Side-chain replacements in a minibinder directed at FliT

A phenylalanine on a loop marks one end of an otherwise helical site on the target, the flagellar protein FliT from Bacillaceae. The 67-residue binder lays its first helix along this site, with lesser contacts from its second. All structures and outcomes here come from computation, and none is measured.

Target sequence: MSKIKSLFLATKTLADHLSRELPKGLDERDEYIIAVEDYLQSRDRLLKEILREKPSFSETERKLGMEVLGMNKKIEEQMEKIQSAISADIRALKKKRKTGQRYENPYEAQPLMVCFSIAKNR

Starting binder: MKKKKKKKKKKKEKKRAKRQVRKLIEMIIRFLIDYIMLAEPFGDDDDDMEIIIYDAKNFISKLLKLL

Each mutant is built on and compared with the template, the best design up to that point. Replacements are always in the binder, and target residues are labelled FliT.

(1) K18F and Q20A alter helix 1, and L66W helix 2. K18 rests on FliT L93, Q20 hydrogen-bonds to FliT D30 and the L26 backbone, and L66 meets FliT I90 and K94. Predicted binding is severely impaired, and the starting design remains the template. No reliable pose emerges, so the loss of the glutamine's hydrogen bonds is only one possible cause.

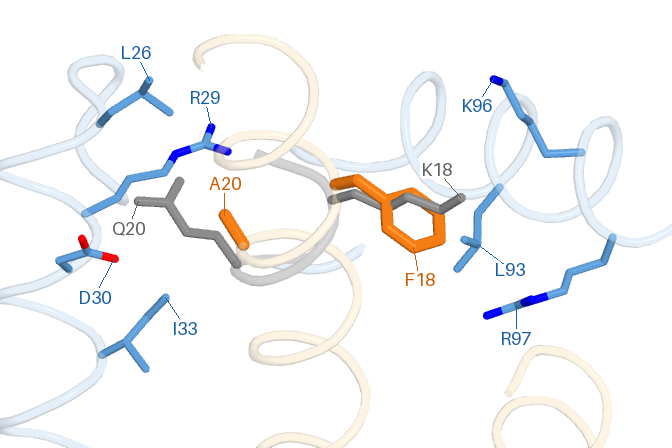
Q20A and K18F overlaid on the template's pose near FliT L26, D30 and L93, with old side chains gray, new ones orange and target residues blue. These views use one predicted model apiece and draw its polar contacts as dashes; the text goes by what most predictions agree on, which may be fewer bonds.

(2) V21L, M27L and M37I lie along helix 1. V21 contacts FliT I86, D89 and I90; M27 contacts FliT I33, V36, E37 and L40; and M37 contacts FliT L47 and L51. The model suggests that the set may render the binder more potent, and it becomes the template. L21 spans FliT Q83, I86 and I90, L27 keeps all but FliT I33, and I37 only grazes its partners. Leucine may suit these largely nonpolar patches while supporting the helix, although no single replacement can be credited.

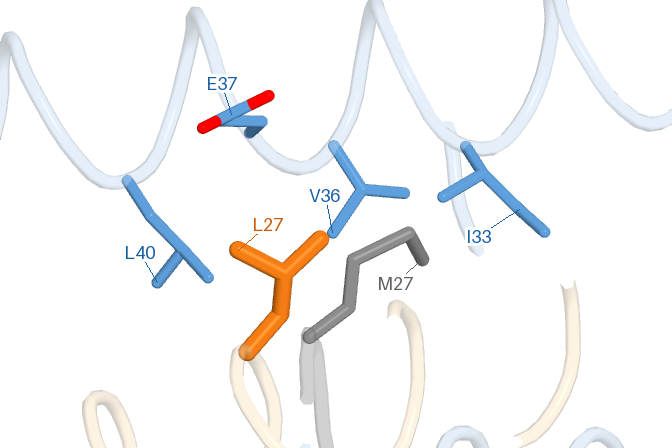
M27L beside FliT I33, V36, E37 and L40.

(3) L24I, L38S and A56H involve both helices. L24 lies against FliT I82 and Q83, L38 against FliT L47, and A56 brushes FliT E76. The modelled variant looks like a much worse binder than the template and is discarded. The pose shifts, and none of the new residues holds a steady contact. Lost nonpolar packing or the bulkier histidine could be responsible.

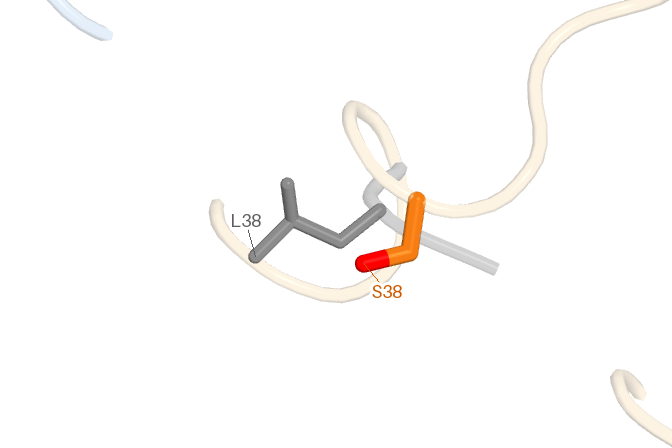
L38S, with the old binder overlaid on the new pose and no FliT residue near enough to draw.

(4) D34N, F42N and K62D are introduced together. D34 sits near the like-charged FliT D44, F42 nestles among FliT I4, F57, R62, G65 and L69, and K62 forms a salt bridge with FliT E80. The set greatly weakens predicted binding, so the template stands. N34 gains a hydrogen bond to FliT D44, but N42 and D62 disengage. Losing the aromatic packing and the salt bridge probably outweighs any relief of repulsion.

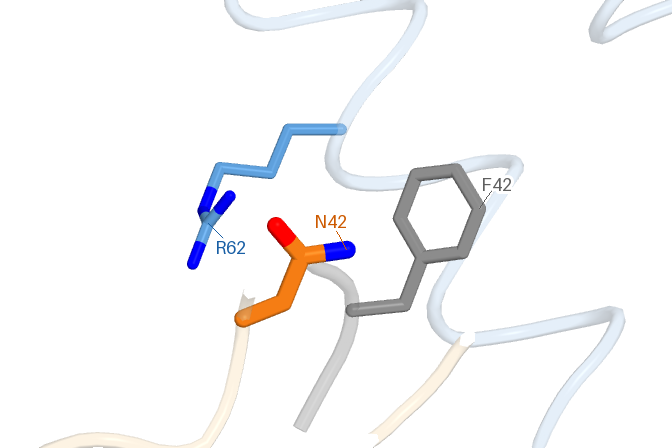
F42N near FliT R62, with the old binder overlaid on the new pose.

(5) L32F, F42L and D55P replace a leucine against FliT E76, the ring beside FliT F57, and a helix 2 aspartate skimming FliT K73 and E76. The screen predicts much weaker binding, and the mutant is dropped. F32 still meets FliT E76, whereas L42 keeps FliT F57, G65 and L69 but loses I4. Leucine may fill this pocket incompletely, and the proline, which has no lasting contact, may distort helix 2.

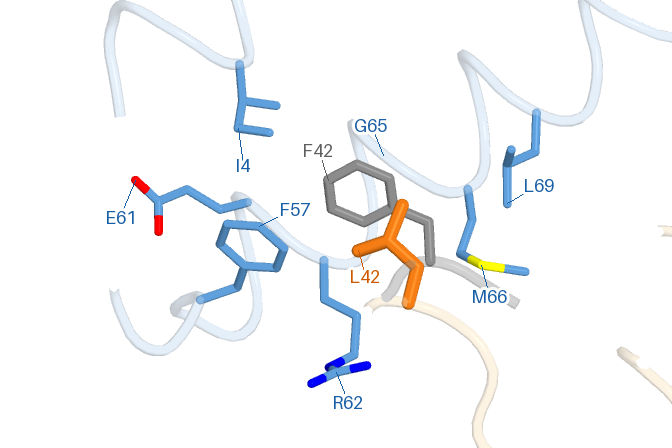
F42L among FliT I4, F57, R62, G65 and L69.

(6) E13Q, K62R and L63Q affect, respectively, a contact with FliT L26, the salt bridge to FliT E80 and a contact with FliT Q83. Computed binding is strongly impaired, and the template is retained. Both glutamines keep their predecessors' partners, while R62 scarcely reaches FliT E80. The lost bridge may contribute, but these modest changes do not explain so large a decline.

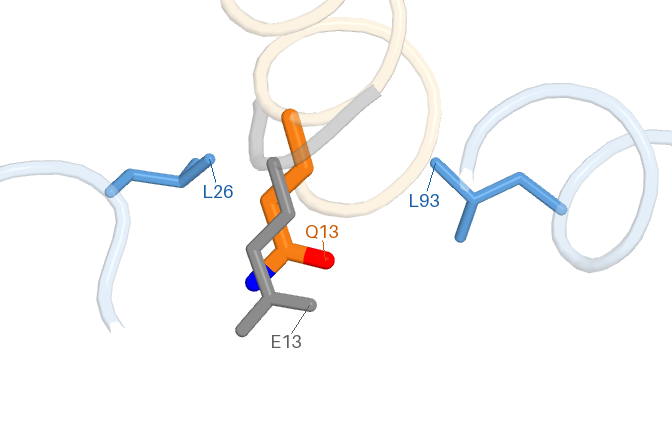
E13Q with FliT L26 and L93.

(7) K14E, P41L and A56L are combined. K14 touches FliT L93, P41 touches FliT F57 and hydrogen-bonds through its backbone to FliT R62, and A56 brushes FliT E76. These replacements are predicted to render the binder more potent, and all pass into the template. E14 adds packing against FliT K94 and a salt bridge to FliT R97, L41 meets FliT L51 and F57, and L56 stays peripheral. An acid plausibly complements this basic stretch, and replacing proline may steady the end of helix 1, but their contributions are not separated.

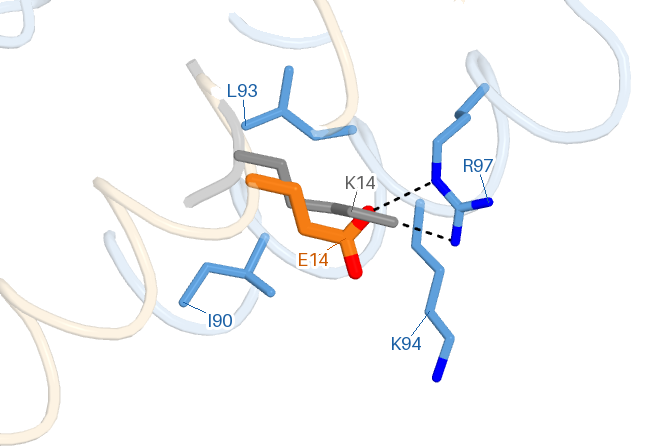
K14E beside FliT I90, L93, K94 and R97.

(8) K18I, Y35L and D55W replace a lysine on FliT I90, a tyrosine across FliT L69, N72 and K73, and an aspartate with no stable partner. In the model, this variant looks like a far poorer binder, and it is not kept. I18 retains its contact, L35 keeps only FliT N72, and W55 packs against and hydrogen-bonds to FliT E76. The contacts offer no clear cause, though exchanging charged residues for bulky hydrophobic ones may be costly here.

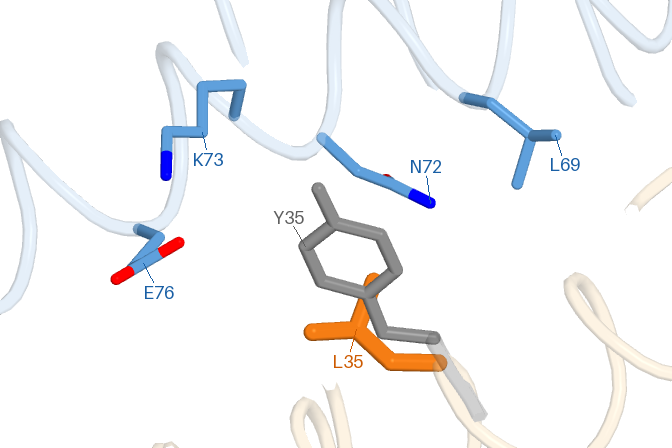
Y35L facing FliT L69, N72, K73 and E76.

(9) K10L, R16H and A17E fall early in helix 1. K10 lies near the like-charged FliT K96, R16 forms salt bridges with FliT D27 and D30, and A17 touches FliT I90. The set leaves predicted binding about unchanged, and the template stays. L10 rests on FliT K96, H16 hydrogen-bonds to FliT D30, and E17 pairs with FliT R29 but approaches the acidic FliT D89. The gains may offset the lost bridges and new repulsion.

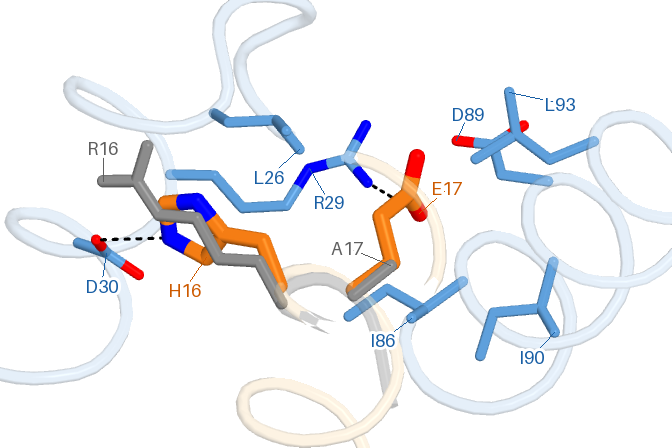
A17E and R16H near FliT L26, R29, D30, D89 and I90.

(10) E13N, L24I and L27I alter a glutamate on FliT L26, a leucine on FliT I82 and Q83, and a leucine on FliT V36, E37 and L40. The screen predicts essentially unchanged binding, and the template is kept. N13 preserves its contact, I24 adds FliT I33, and I27 retains only FliT E37. Tolerance of L24I here suggests that it does not alone account for mutant 3.

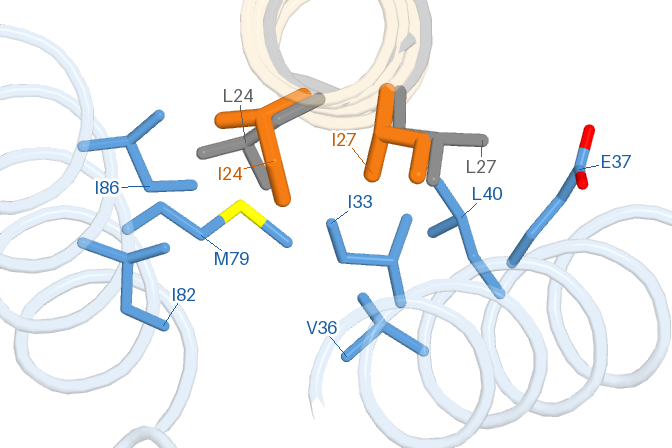
L27I and L24I amid FliT I33, V36, E37, L40 and I82.

(11) R16I, K23H and I25T replace the arginine paired with FliT D27 and D30, a lysine paired with FliT E37, and an isoleucine grazing FliT Q83. Modelled binding is impaired, and the mutant is set aside. I16 touches only FliT L26, while H23 and T25 hydrogen-bond to FliT E37 and Q83, respectively. Poorer charge complementarity is a likely cause, even though binder R19 now pairs with FliT D30.

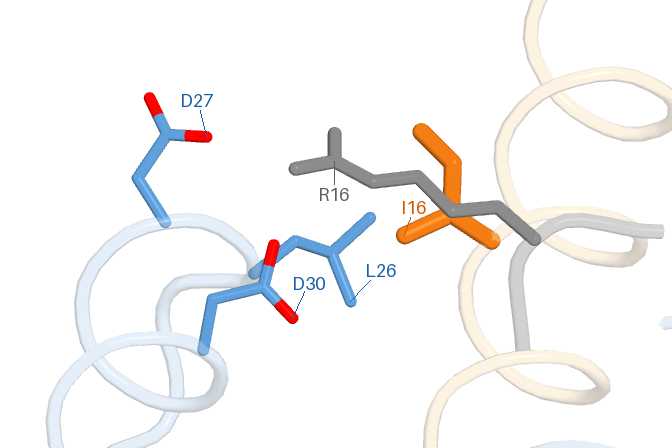
R16I beside FliT L26, D27 and D30.

(12) R16Y, L24K and F42N span helix 1, where the old residues engage FliT D27 and D30, FliT I82 and Q83, and the pocket at FliT F57, respectively. Together they sharply reduce the binder's expected potency, and none is adopted. The binder cannot be placed with confidence, so its new contacts are unknown. A charge within the nonpolar face, lost salt bridges and the missing ring at position 42 could each contribute.

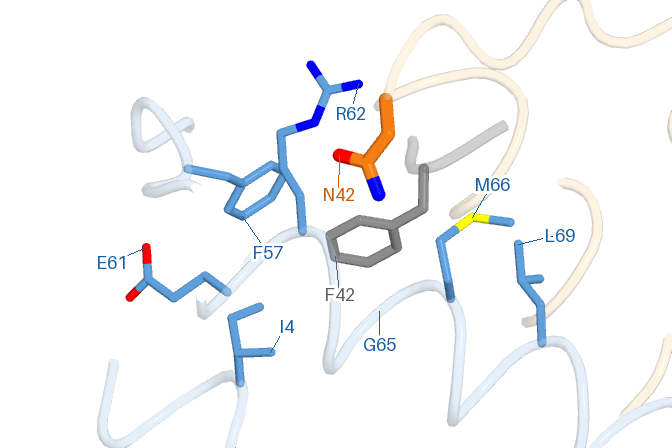
F42N overlaid on the template's pose among FliT I4, F57, R62 and G65.

(13) A17M, Y35A and L38A enlarge the residue on FliT I90 and truncate those on FliT L69, N72 and K73 and on FliT L47. The computed variant looks like neither a better nor a worse binder, and the template holds. M17 adds FliT L26, D89 and L93, A35 keeps FliT N72, and A38 makes only glancing contacts. Either methionine compensates, or the two large side chains contribute little.

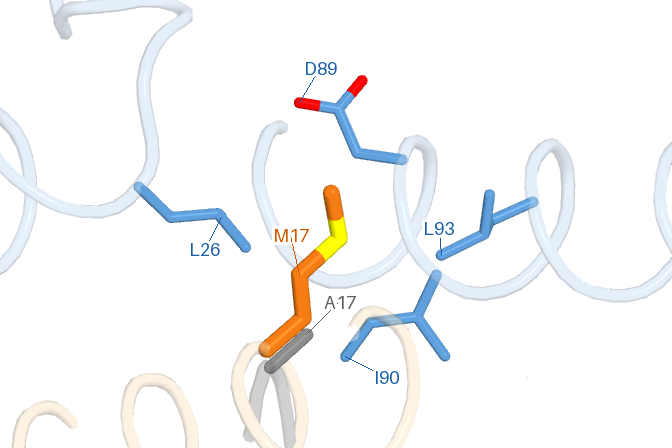
A17M with FliT L26, D89, I90 and L93.

(14) R16T, Q20A and I25M change the arginine bridging to FliT D27 and D30, the glutamine bonded to FliT L26 and D30, and the isoleucine near FliT Q83. The set weakens predicted binding and is not carried forward. M25 settles against FliT Q83, but T16 and A20 form none of the former polar bonds. Comparison with mutant 9, which retains hydrogen bonds to FliT D30, suggests that such bonds matter.

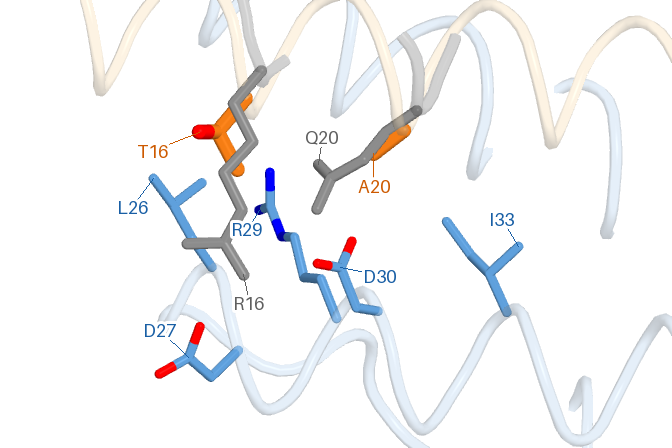
R16T and Q20A near FliT L26, D27, D30 and I33.

(15) I28G, L38W and D44V replace an isoleucine on FliT M79, a leucine on FliT L47, and a binder loop residue without a steady partner. The calculation predicts far weaker binding, leaving the template in place. W38 reaches FliT L7, L47 and I50, while G28 and V44 only skim the target. Glycine probably leaves a gap and loosens the helix, although crowding by tryptophan cannot be excluded.

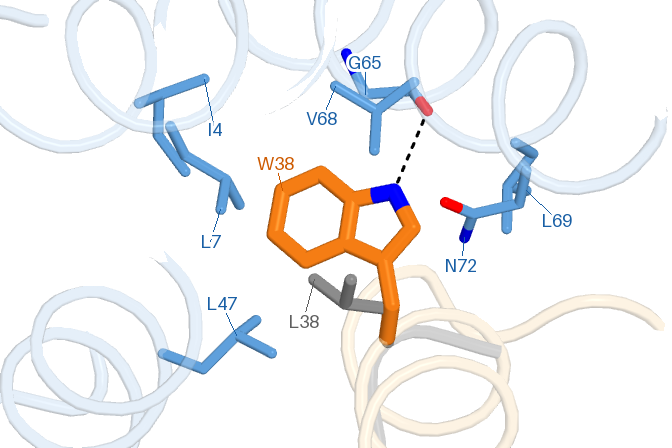
L38W among FliT L7, L47, V68 and L69.

(16) K3D, Y35S and L38A change a lysine with no stable contact, the tyrosine on FliT L69, N72 and K73, and the leucine on FliT L47. Predicted binding is roughly preserved, and the template is unchanged. D3 remains free, and S35 and A38 make only slight contacts. Because A17M is absent this time, the result suggests that Y35 and L38 are largely dispensable in this template.

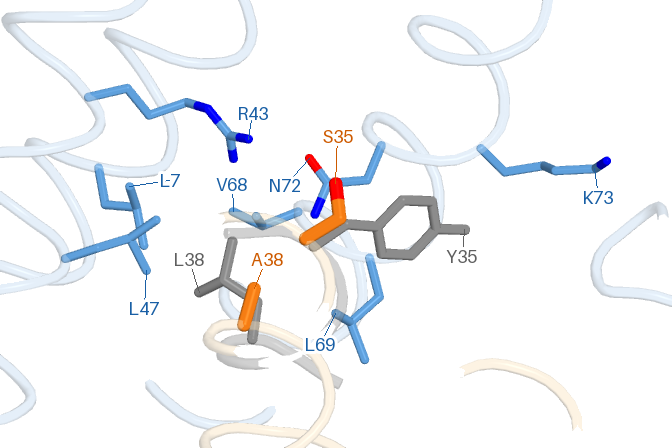
L38A and Y35S facing FliT R43, L47, L69 and N72.

(17) L24V, F31M and F59Y alter the middle of the interface. L24 meets FliT I82 and Q83, F31 sits among FliT L40, R43, N72, I75, E76 and M79, and F59 meets FliT E76 and E80. By prediction, the set may render the binder less potent, and it is rejected. V24 keeps its partners, and Y59 hydrogen-bonds to FliT E80. M31 gains FliT L14 but loses R43, N72 and E76, suggesting that a flexible chain fills this broad pocket less well than a ring.

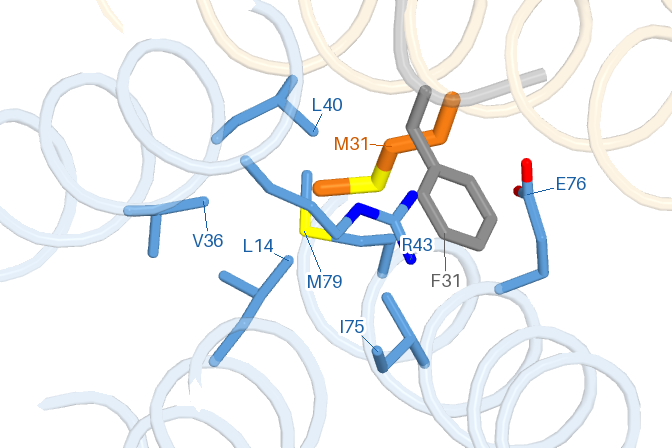
F31M among FliT L14, L40, R43, I75 and M79.

(18) K3D, A17M and F31N replace the free lysine, the alanine on FliT I90 and the central ring between FliT L40 and M79. The modelled variant looks like a worse binder, and the template remains. M17 adds FliT L26 and D89, while N31 hydrogen-bonds to FliT R43 but loses N72, I75 and E76. K3D and A17M each occur in neutral mutants, making F31N the likeliest cause.

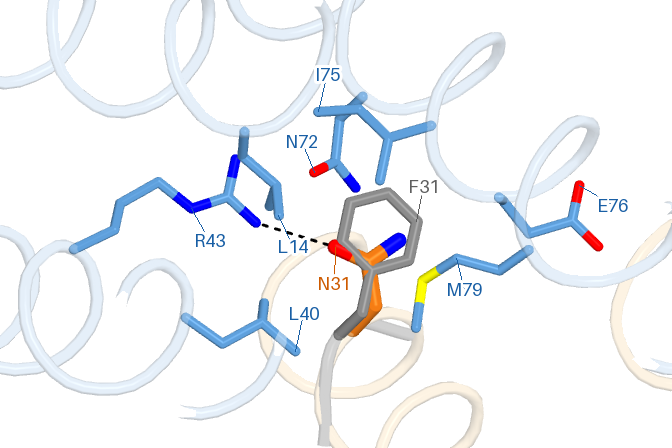
F31N among FliT L40, R43, N72, I75 and M79.

The best design overall is mutant 7, which carries K14E, V21L, M27L, M37I, P41L and A56L. It is predicted to bind far better than the starting design, and its interface is modelled with confidence.

Final binder: MKKKKKKKKKKKEEKRAKRQLRKLIELIIRFLIDYIILAELFGDDDDDMEIIIYDLKNFISKLLKLL

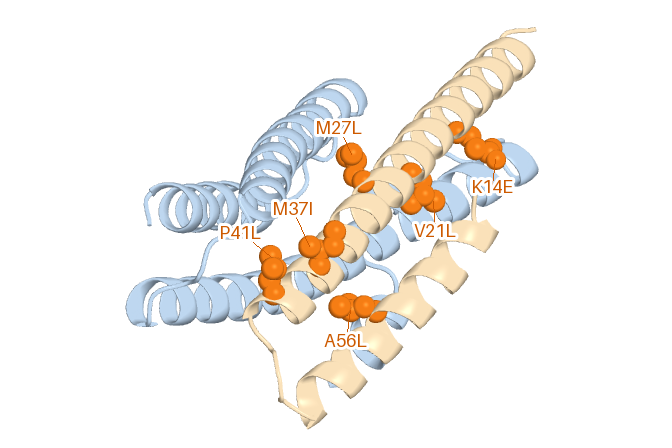
The final complex, with FliT pale blue, the binder pale orange and side chains that differ from the start as orange spheres.

The predictions favor a long helix with a nonpolar face and two aromatic anchors, F31 between FliT L40 and M79, and F42 beside FliT I4 and F57. Every mutant lacking either ring fares worse, although always with other replacements present. Aliphatic side chains at binder positions 21, 24, 27, 28, 37 and 41 complete this face, whereas positions 35 and 38 can be small.

Around that face, the predictions favor an acid at binder position 14 near FliT R97, hydrogen-bond donors at 16 and 20 toward FliT D30, and possibly lysines at 23 and 62. With less certainty about individual causes, they argue against a charge at position 24, glycine or proline within the helices, and polar or slimmer substitutes for either aromatic anchor.